# Design review: an antibody Fv against bacterial 8-oxo-dGTP diphosphatase

Target, a bacterial 8-oxo-dGTP diphosphatase: MEQANQRPIRVVAGLIFHDRRLLACQRHAGATFPLKWEFPGGKVENGESDLDALRRELKEELGIDVHDAELISAYEHSYNGGPRVSLCFYNVKSFHGEATNLVFQQISWEKVTDLGSLDFLEGDRRLIEQLLASDGEAPSDVERGR

Starting Fv: VH: QVQLQESGPGLVKPSETLSLTCTVSGFSVSNKDLHWVRQAPGKGLEWLGVIEYDGKTTYNTPFTSRLTISVDTSKNQFSLKLSSVTAADTAVYYCARLNVIARDHWGQGTLVTVSS VL: EIVLTQSPDFQSVTPKEKVTITCRASQSVVPALHWYQQKPDQSPKLLIKHVSTLESGIPSRFSGSGSGTDFTLTINSLEAEDAATYYCQQYFTDLLTFGQGTKLEIK

Modelled complex:
């Protein structure tokens, strides 16, 4: 399979705010990048829209049914020894259910200012910097998921 | 309210350094993504570079050897220095706070002419 | 470097008409594309972020669409005040680029 003839791997991730905290998820010890922190989500599969992929991943990982989500950031990242990825981050505006850890080593509701103390995937650090640099301006003006 | 205001000499001689300051009110320049963009007369917008939240700088490729962007938190300012200027550097220079999550804020722009 | 090519470079338009401006990227940038408006002697103003999301305070006659490498800005009933130059801008990589601009003038 030739990587050069394919678009970058498209990955969606959900930002879930509750009570001014953002849900961070720790990868399982047996996964690639073991024990690194990330925002929940995954690879967009053939024939899926971003929202469909986000709904599927968050149902599988957290047991929630995402109704509405808004794109807030997107960028390319290249992991050492890995393929290029197109990272797309969505603010989860509404969902049904209660977020439950179904697949992660652990999940944690964190203040944005405390995210730097967690060992996040390198690809997610640019988003964390964008959130800190936003001074709380954009996502805090809209009703967020539970 | 948020304001960004460019200031500096309107005329710079060839081979010298163009130096501009953006004075900011309404937010702290600490921990922000702060950009410079220019526009030659009658031409399009050209992104010059950014100093990011953590102080990392990224410059557009043609400018990597000549451009410096810096922050002065005590004065709530950030600055542009462009060395070895030529007539091709004549432009309106804009400072801006650009963040894909937050609202855009742009200065009004300042014309810098490079002429003997 | 990601090159953004706009079409047309210039268009003379009549109020109330539908206007379409295109932007083509040298590689896929979706959804990391913004549209800016710049009126004479003014700073650029963000109109549309992330391909299709209208910025707060922007009239609903503006819309954006596109996927992959091809993007469109549409003005669905041109007002005289929309005479301006329009730029697409990508933020997919850390080296931001603008399109060359599309100037709209009123007939």
């Amino acid at each position: 399979m030739e990587q050069a003839n394919q678009r970058p791997i498209r990955v969606v991730a959900g930002l879930i705010f509750h009570d001014r905290r953002l849900l961070a998820c720790q990868r399982h010890a047996g996964a690639t990048f073991p024990l690194k922190w990330e925002f929940p989500g995954g690879k967009v599969e053939n024939g899926e829209s971003d929202l469909d992929a986000l709904r599927r991943e968050l149902k599988e990982e957290l047991g929630i049914d995402v109704h509405d989500a808004e794109l807030i950031s997107a960028y390319e990242h290249s992991y050492n020894g890995g393929p290029r990825v197109s990272l797309c981050f969505y603010n989860v505006k509404s969902f049904h259910g209660e977020a439950t850890n179904l697949v992660f080593q652990q999940i944690s509701w964190e203040k944005v200012t405390d995210l730097g103390s967690l060992d996040f995937l390198e690809g997610d650090r640019r988003l964390i910097e964008q959130l800190l640099a936003s001074d709380g301006e954009a996502p805090s003006d809209v009703e967020r998921g539970r | 309210q948020v304001q960004l205001q460019e200031s500096g000499p309107g005329l710079v001689k060839p081979s010298e350094t163009l130096s501009l300051t953006c004075t900011v009110s309404g937010f702290s320049v600490s921990n922000k993504d702060l950009h410079w963009v220019r526009q030659a007369p009658g031409k399009g917008l050209e992104w010059l570079g950014v100093i990011e939240y953590d102080g990392k700088t990224t410059y557009n490729t043609p400018f990597t050897s000549r451009l410096t962007i810096s922050v002065d938190t005590s004065k709530n300012q950030f600055s542009l220095k462009l060395s070895s200027v030529t007539a091709a550097d004549t432009a309106v220079y804009y400072c801006a706070r650009l963040n894909v999550i937050a609202r855009d804020h742009w200065g009004q722009g300042t014309l810098v002419t490079v002429s003997s | 470097e990601i090159v953004l090519t706009q079409s047309p470079d210039f268009q003379s338009v009549t109020p109330k008409e539908k206007v379409t401006i295109t932007c083509r990227a040298s590689q896929s940038v979706v959804p990391a594309l913004h549209w800016y408006q710049q009126k004479p002697d003014q700073s650029p103003k963000l109109l549309i972020k992330h391909v299709s999301t209208l910025e707060s305070g922007i009239p609903s006659r503006f819309s954006g669409s596109g996927s992959g490498t091809d993007f469109t800005l549409t003005i669905n009933s041109l007002e005289a005040e929309d005479a301006a130059t329009y730029y697409c801008q990508q933020y997919f990589t850390d080296l931001l680029t603008f399109g060359q601009g599309t100037k709209l003038e009123i007939k």

The site combines a target strand, Leu71 to Glu76, with a helix running from Arg126 to Ser134 and the loop that follows. The light chain lies mainly against the strand and its neighbours, and the heavy chain mainly against the helix. Numbering is sequential along each chain and follows no antibody scheme.

Every structure and effect described here comes from a computed model of the interface, not from measurement. Each variant is compared with its parent, the best design up to that point.

## The helix and the loops facing it

The first variant makes light-chain Asp94→Leu in CDR-L3, where the aspartate only grazes target Arg126. The predicted binding outlook is positive, and the substitution is carried forward. Leu94 rests against Arg126, which suggests that nonpolar contact with the arginine is worth more here than a poorly placed opposite charge.

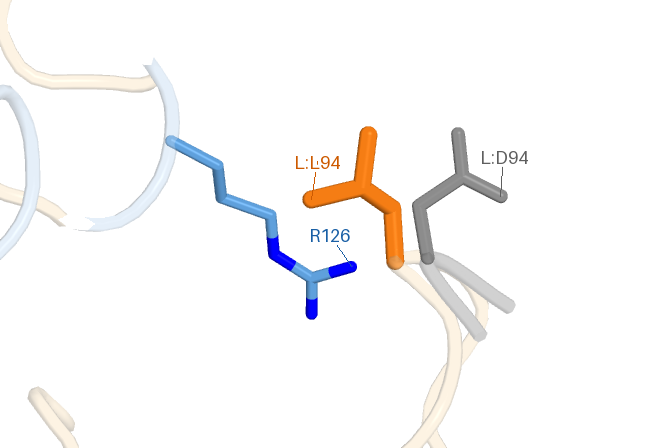
Light-chain Asp94→Leu beside target Arg126, with the old side chain gray, the new one orange and the target blue. Only one of the repeated predictions is pictured each time, with dashes for its possible hydrogen bonds; some don't hold up in repeat predictions, and the text doesn't count them.

Heavy-chain Ile101→Leu alters a CDR-H3 residue that lies against target Gln130, Leu131 and Ser134. With leucine in place, predicted affinity falls sharply, and the parent stays. No reliable bound arrangement emerges. Since the two side chains are isomers, the position of the branch probably matters.

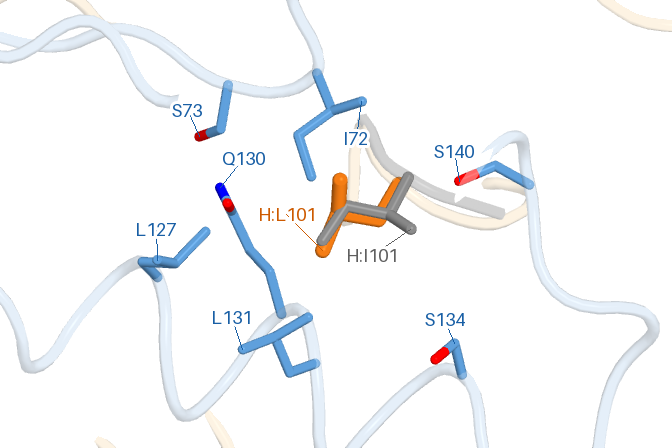
Heavy-chain Ile101→Leu among target Ile72, Gln130, Leu131 and Ser134.

The next variant pairs heavy-chain Asp54→Ser in CDR-H2 with heavy-chain Val100→Pro in CDR-H3. Asp54 sits near the like-charged target Glu129, and Val100 touches target Ser73 and Gln130. Interaction is predicted to be favoured, and both substitutions enter the parent.

Ser54 has no lasting contact, and Pro100 keeps only Gln130. Heavy-chain Asn99 and Ile101 give up target Ser134 and gain packing against Gln130 and Ile72, respectively. Relief of repulsion and a stiffer loop are both plausible causes, but neither substitution is tested alone.

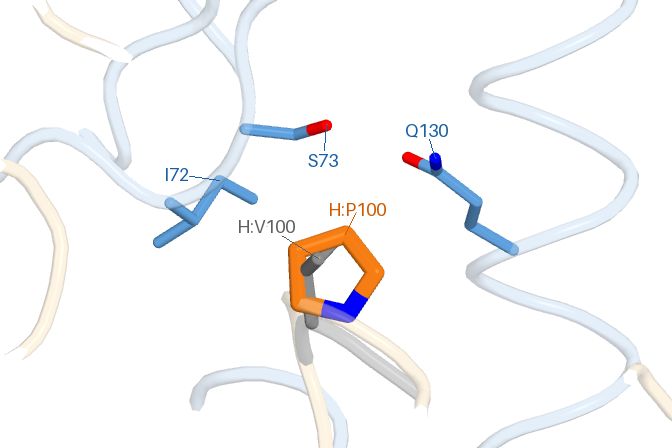
Heavy-chain Val100→Pro with target Ile72, Ser73 and Gln130.

## The acidic residues of the strand and loop

Light-chain Phe92→Arg replaces a CDR-L3 residue that touches target Pro8, Tyr75, Glu76 and Ser86 and forms a backbone-to-backbone hydrogen bond with Glu76. The variant is expected to bind less tightly than the parent and is set aside. Arg92 keeps that bond and the packing against Tyr75 and Glu76, and adds a salt bridge to Glu76 and a hydrogen bond to Ser86. These apparently do not make up for the ring's broader packing.

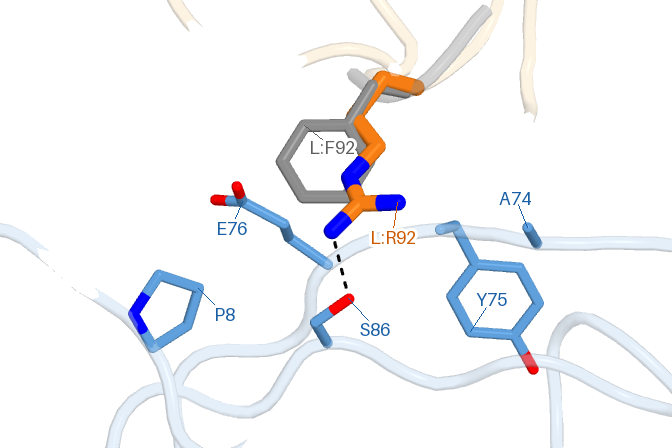
Light-chain Phe92→Arg with target Pro8, Tyr75, Glu76 and Ser86.

Heavy-chain Arg103→Leu changes a CDR-H3 residue that holds target Glu137 through a salt bridge and a hydrogen bond from its own backbone. The computed binding outlook is strongly negative, so Arg103 stays. The complex cannot be modelled with confidence, possibly because the charge pair is needed to anchor CDR-H3 to the target loop.

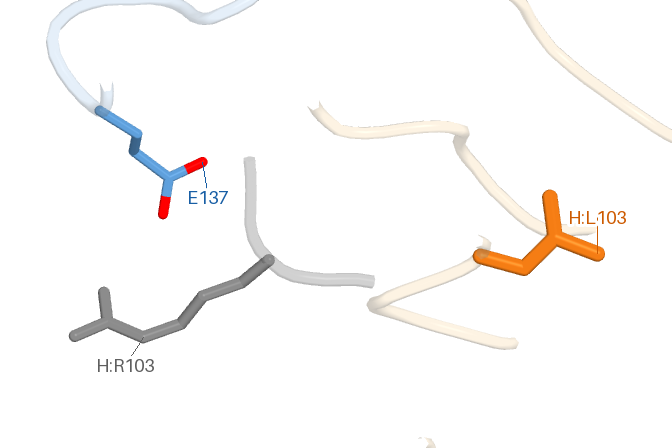
Heavy-chain Arg103→Leu, laid onto the parent's pose beside target Glu137.

## The heavy chain along the helix

Heavy-chain Asn99→Tyr replaces a CDR-H3 residue that lies against target Gln130 and hydrogen-bonds to its backbone. When tyrosine goes in, predicted affinity drops steeply, and the parent is retained. The variant has no dependable placement on the target. A bulky ring probably cannot reproduce the small amide's close approach to the backbone.

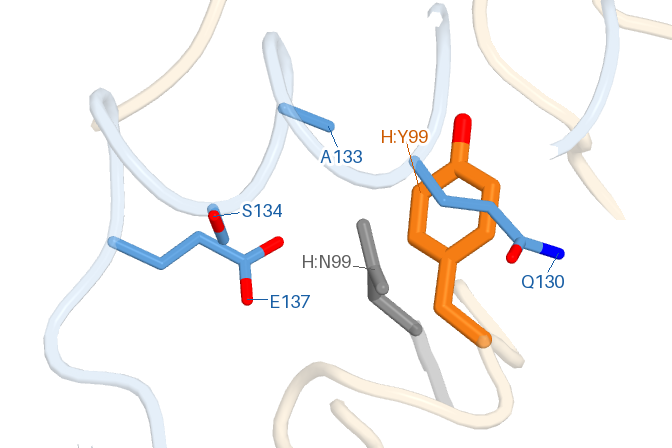
Heavy-chain Asn99→Tyr with target Gln130, Ala133, Ser134 and Glu137.

In CDR-H2, heavy-chain Tyr53→Leu exchanges a ring that touches target Glu129 and Leu132. Modelled interaction is essentially unaffected, and the parent keeps tyrosine. Leu53 touches the same residues, and its backbone hydrogen-bonds to Glu129. Elsewhere, heavy-chain Ile101 regains target Ser134 and the light-chain Tyr91 backbone bonds to target Arg126, while heavy-chain Asp33 comes near the like-charged Glu129. The packing at position 53 does not seem to require an aromatic ring.

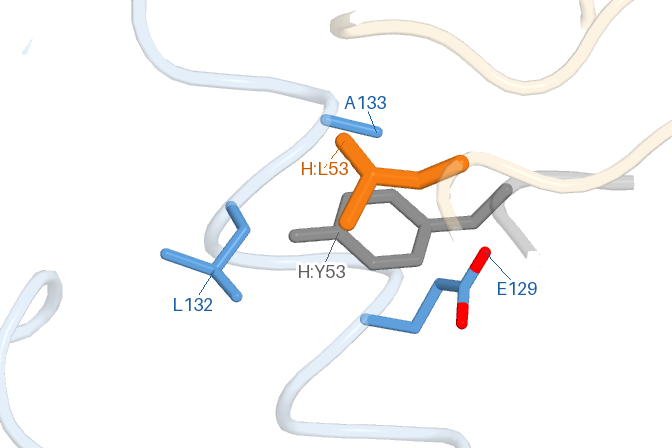
Heavy-chain Tyr53→Leu with target Glu129, Leu132 and Ala133.

Heavy-chain Ile101→Tyr enlarges a side chain now nestled among target Ile72, Gln130, Leu131 and Ala138. This variant is predicted to bind far less tightly than the parent and is dropped. It yields no trustworthy complex. Together with the leucine result, this suggests a snug, largely nonpolar recess that selects for isoleucine's shape.

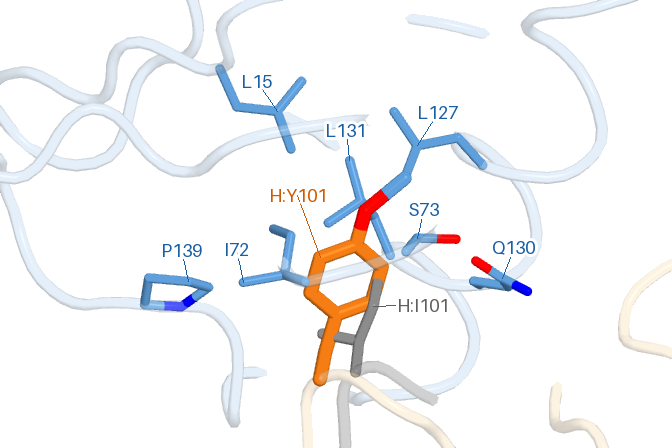
Heavy-chain Ile101→Tyr among target Ile72, Leu127, Gln130 and Leu131.

Heavy-chain Asn99→Gln keeps the amide that bonds to the target Gln130 backbone but extends it by a methylene. The predicted binding outlook is strongly negative, and Asn99 remains. The binding geometry becomes uncertain. The amide alone appears insufficient, and its reach probably matters too.

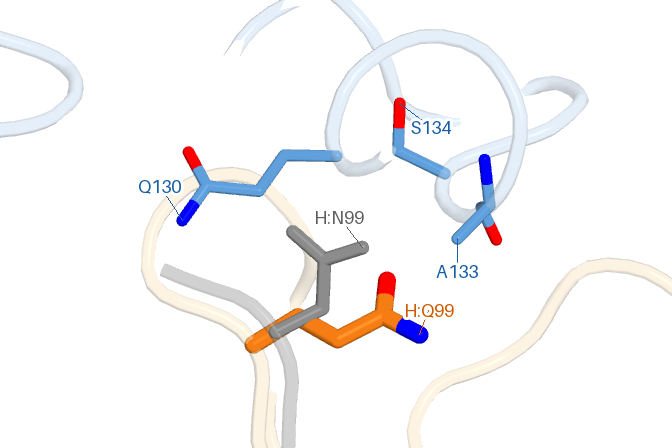
Heavy-chain Asn99→Gln with target Gln130, Ala133 and Ser134.

Heavy-chain Pro100→Ser puts a small polar residue where proline leans on target Gln130. With serine there, computed affinity falls a long way, so proline stays. The model settles on no convincing complex. Serine may offer too little nonpolar surface, or leave CDR-H3 too flexible.

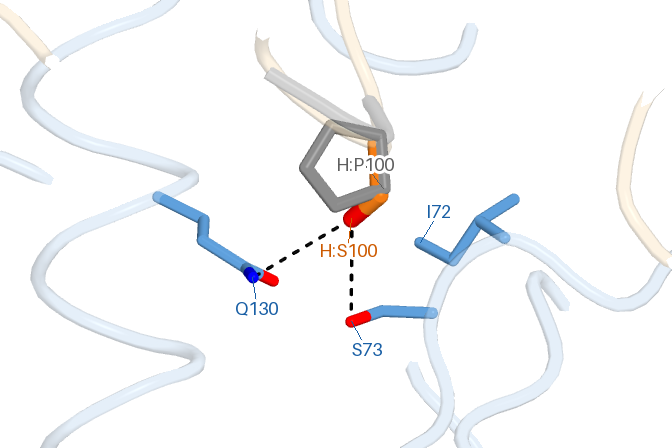
Heavy-chain Pro100→Ser with target Ile72, Ser73 and Gln130.

Heavy-chain Lys32→Ser, in CDR-H1, comes together with heavy-chain Asn99→His. Lys32 touches target Ala133 and forms a salt bridge with Asp135, while Asn99 bonds to the target Gln130 backbone. Interaction is predicted to be strongly disfavoured, and neither substitution is kept. New contacts cannot be assigned reliably. Losing either the salt bridge or the asparagine could be responsible, and this variant does not separate them.

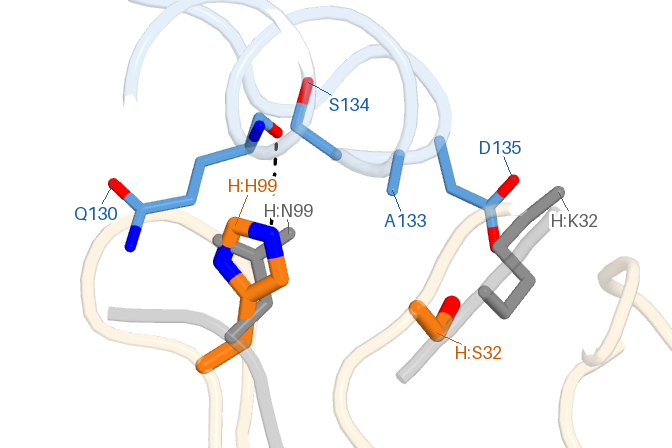
Heavy-chain Lys32→Ser and Asn99→His with target Gln130, Ala133, Ser134 and Asp135.

Heavy-chain Pro100→Leu swaps the ring beside target Gln130 for a larger aliphatic side chain. The variant is expected to bind less tightly than the parent, which stands. Leu100 reaches target Ser73 as well as Gln130, and heavy-chain Ile101 gains target Ser134, but heavy-chain Asn99 loses its packing against Gln130. Proline may therefore matter more for shaping the loop than for the surface it covers.

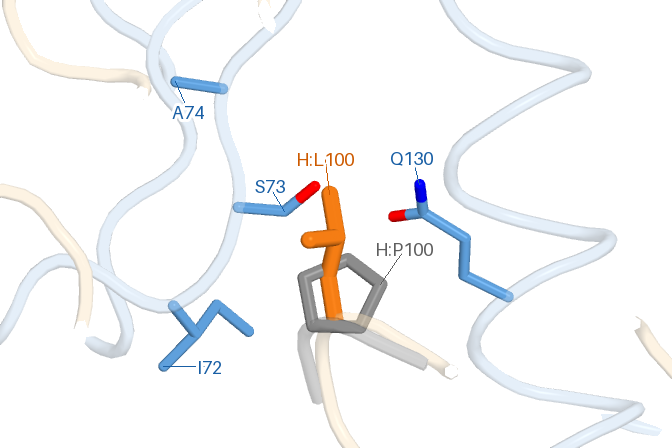
Heavy-chain Pro100→Leu with target Ile72, Ser73, Ala74 and Gln130.

## The light chain on the strands

Light-chain Pro31→Leu changes a CDR-L1 residue in contact with target Leu71, Ala74 and Cys88. The predicted binding outlook is strongly positive, and this variant becomes the parent. Leu31 touches only Leu71, and the light-chain Tyr91 backbone gains a hydrogen bond to target Arg126. These contacts do not readily explain so large a gain. Removing proline's backbone constraint may let the light chain seat better.

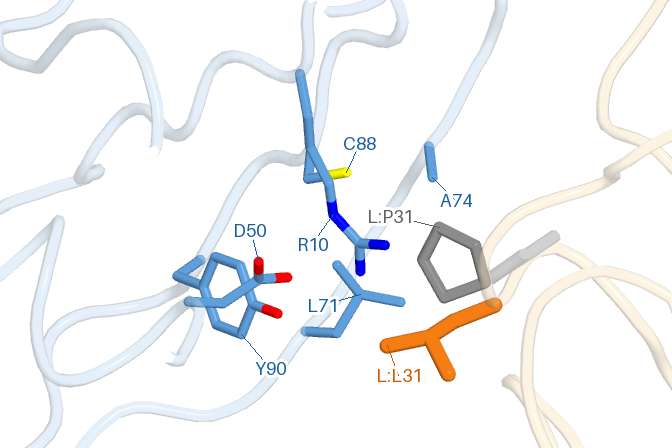
Light-chain Pro31→Leu with target Arg10, Leu71, Ala74, Cys88 and Tyr90.

Light-chain Phe92→Leu keeps a nonpolar residue where phenylalanine meets target Tyr75, Glu76 and Ser86 and pairs with the Glu76 backbone. When leucine goes in, predicted affinity falls, so Phe92 stays. Leu92 still touches Tyr75 and Glu76, and its backbone bonds to target Arg126, but the Ser86 contact and the Glu76 backbone pairing are gone. As with arginine, the broad, flat ring seems hard to replace.

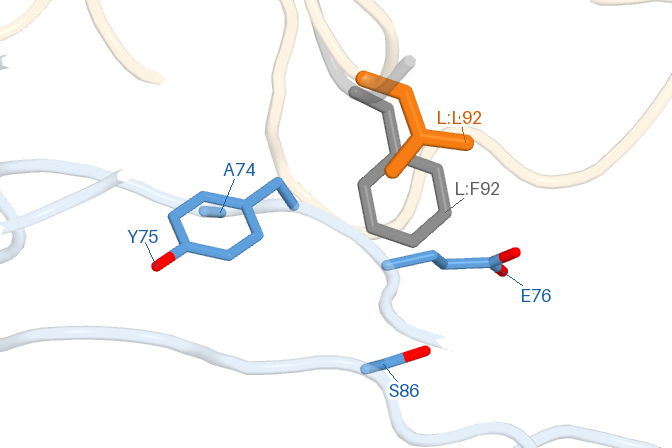
Light-chain Phe92→Leu with target Ala74, Tyr75, Glu76 and Ser86.

## CDR-H3 at the helix backbone

Heavy-chain Asn99→Thr puts a shorter, branched side chain in place of the amide bonded to the target Gln130 backbone. Modelled interaction is heavily disfavoured, and the parent is unchanged. Thr99 only brushes target Gln130 and Ser134. The salt bridges from heavy-chain Arg97 to target Asp135 and from heavy-chain Arg103 to target Glu137 also disappear, suggesting that Asn99 helps position the rest of the loop.

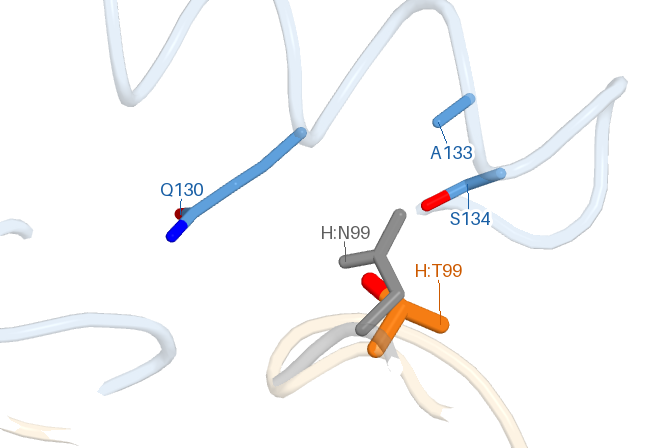
Heavy-chain Asn99→Thr with target Gln130, Ala133 and Ser134.

Heavy-chain Asn99→Gly removes the side chain that engages target Gln130 altogether. The variant is predicted to bind much less tightly than the parent and is not kept. Gly99 makes no stable contact. Some neighbours gain packing, but heavy-chain Ala102 loses touch with target Glu137, and the Arg103 salt bridge breaks again. Since smaller and larger residues both fare poorly, asparagine's particular hydrogen-bond geometry is the likely requirement.

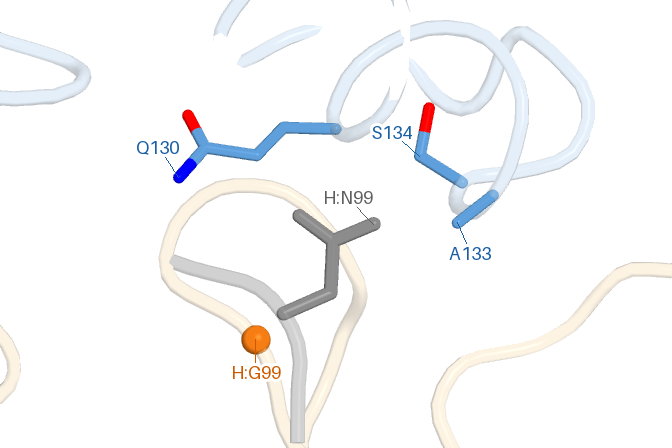
Heavy-chain Asn99→Gly with target Gln130, Ala133 and Ser134.

## The interface as a whole

The best design carries light-chain Pro31→Leu and Asp94→Leu with heavy-chain Asp54→Ser and Val100→Pro. It is predicted to bind far better than the starting Fv, and its interface is modelled with confidence.

Its sequence: VH: QVQLQESGPGLVKPSETLSLTCTVSGFSVSNKDLHWVRQAPGKGLEWLGVIEYSGKTTYNTPFTSRLTISVDTSKNQFSLKLSSVTAADTAVYYCARLNPIARDHWGQGTLVTVSS VL: EIVLTQSPDFQSVTPKEKVTITCRASQSVVLALHWYQQKPDQSPKLLIKHVSTLESGIPSRFSGSGSGTDFTLTINSLEAEDAATYYCQQYFTLLLTFGQGTKLEIK

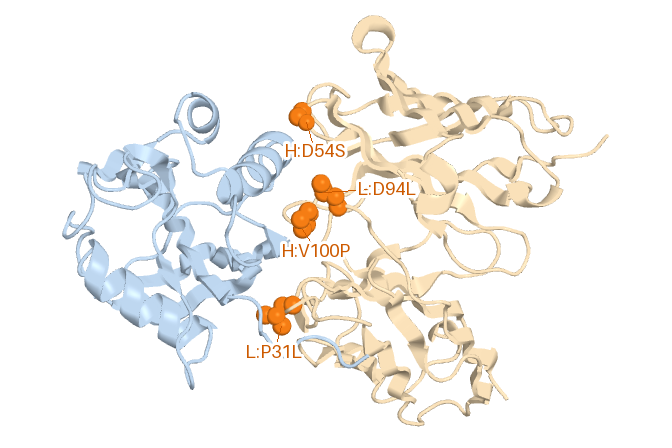
The whole final complex, with the target pale blue, the binder pale orange and side chains that differ from the start as orange spheres.

On the helix side, the predictions favour a closely fitted CDR-H3. That means heavy-chain Asn99 bonding to the target Gln130 backbone, proline at 100 in preference to serine or leucine, and isoleucine at 101 against target Ile72 and Leu131. They also favour positive charge facing the acidic target loop, most clearly heavy-chain Arg103 at Glu137. Heavy-chain Lys32 and Arg97 pair with target Asp135, although neither is tested alone. Heavy-chain position 53 accepts tyrosine or leucine, and a neutral residue at 54 may be preferable near target Glu129.

In the light chain, the predictions favour nonpolar side chains: leucine at 31 against target Leu71, phenylalanine at 92 across target Tyr75, Glu76 and Ser86, and leucine at 94 against target Arg126. They argue against resizing or reshaping heavy-chain residues 99 and 101, removing the charge at heavy-chain 103, or trading the light-chain Phe92 ring for a salt bridge or a smaller side chain.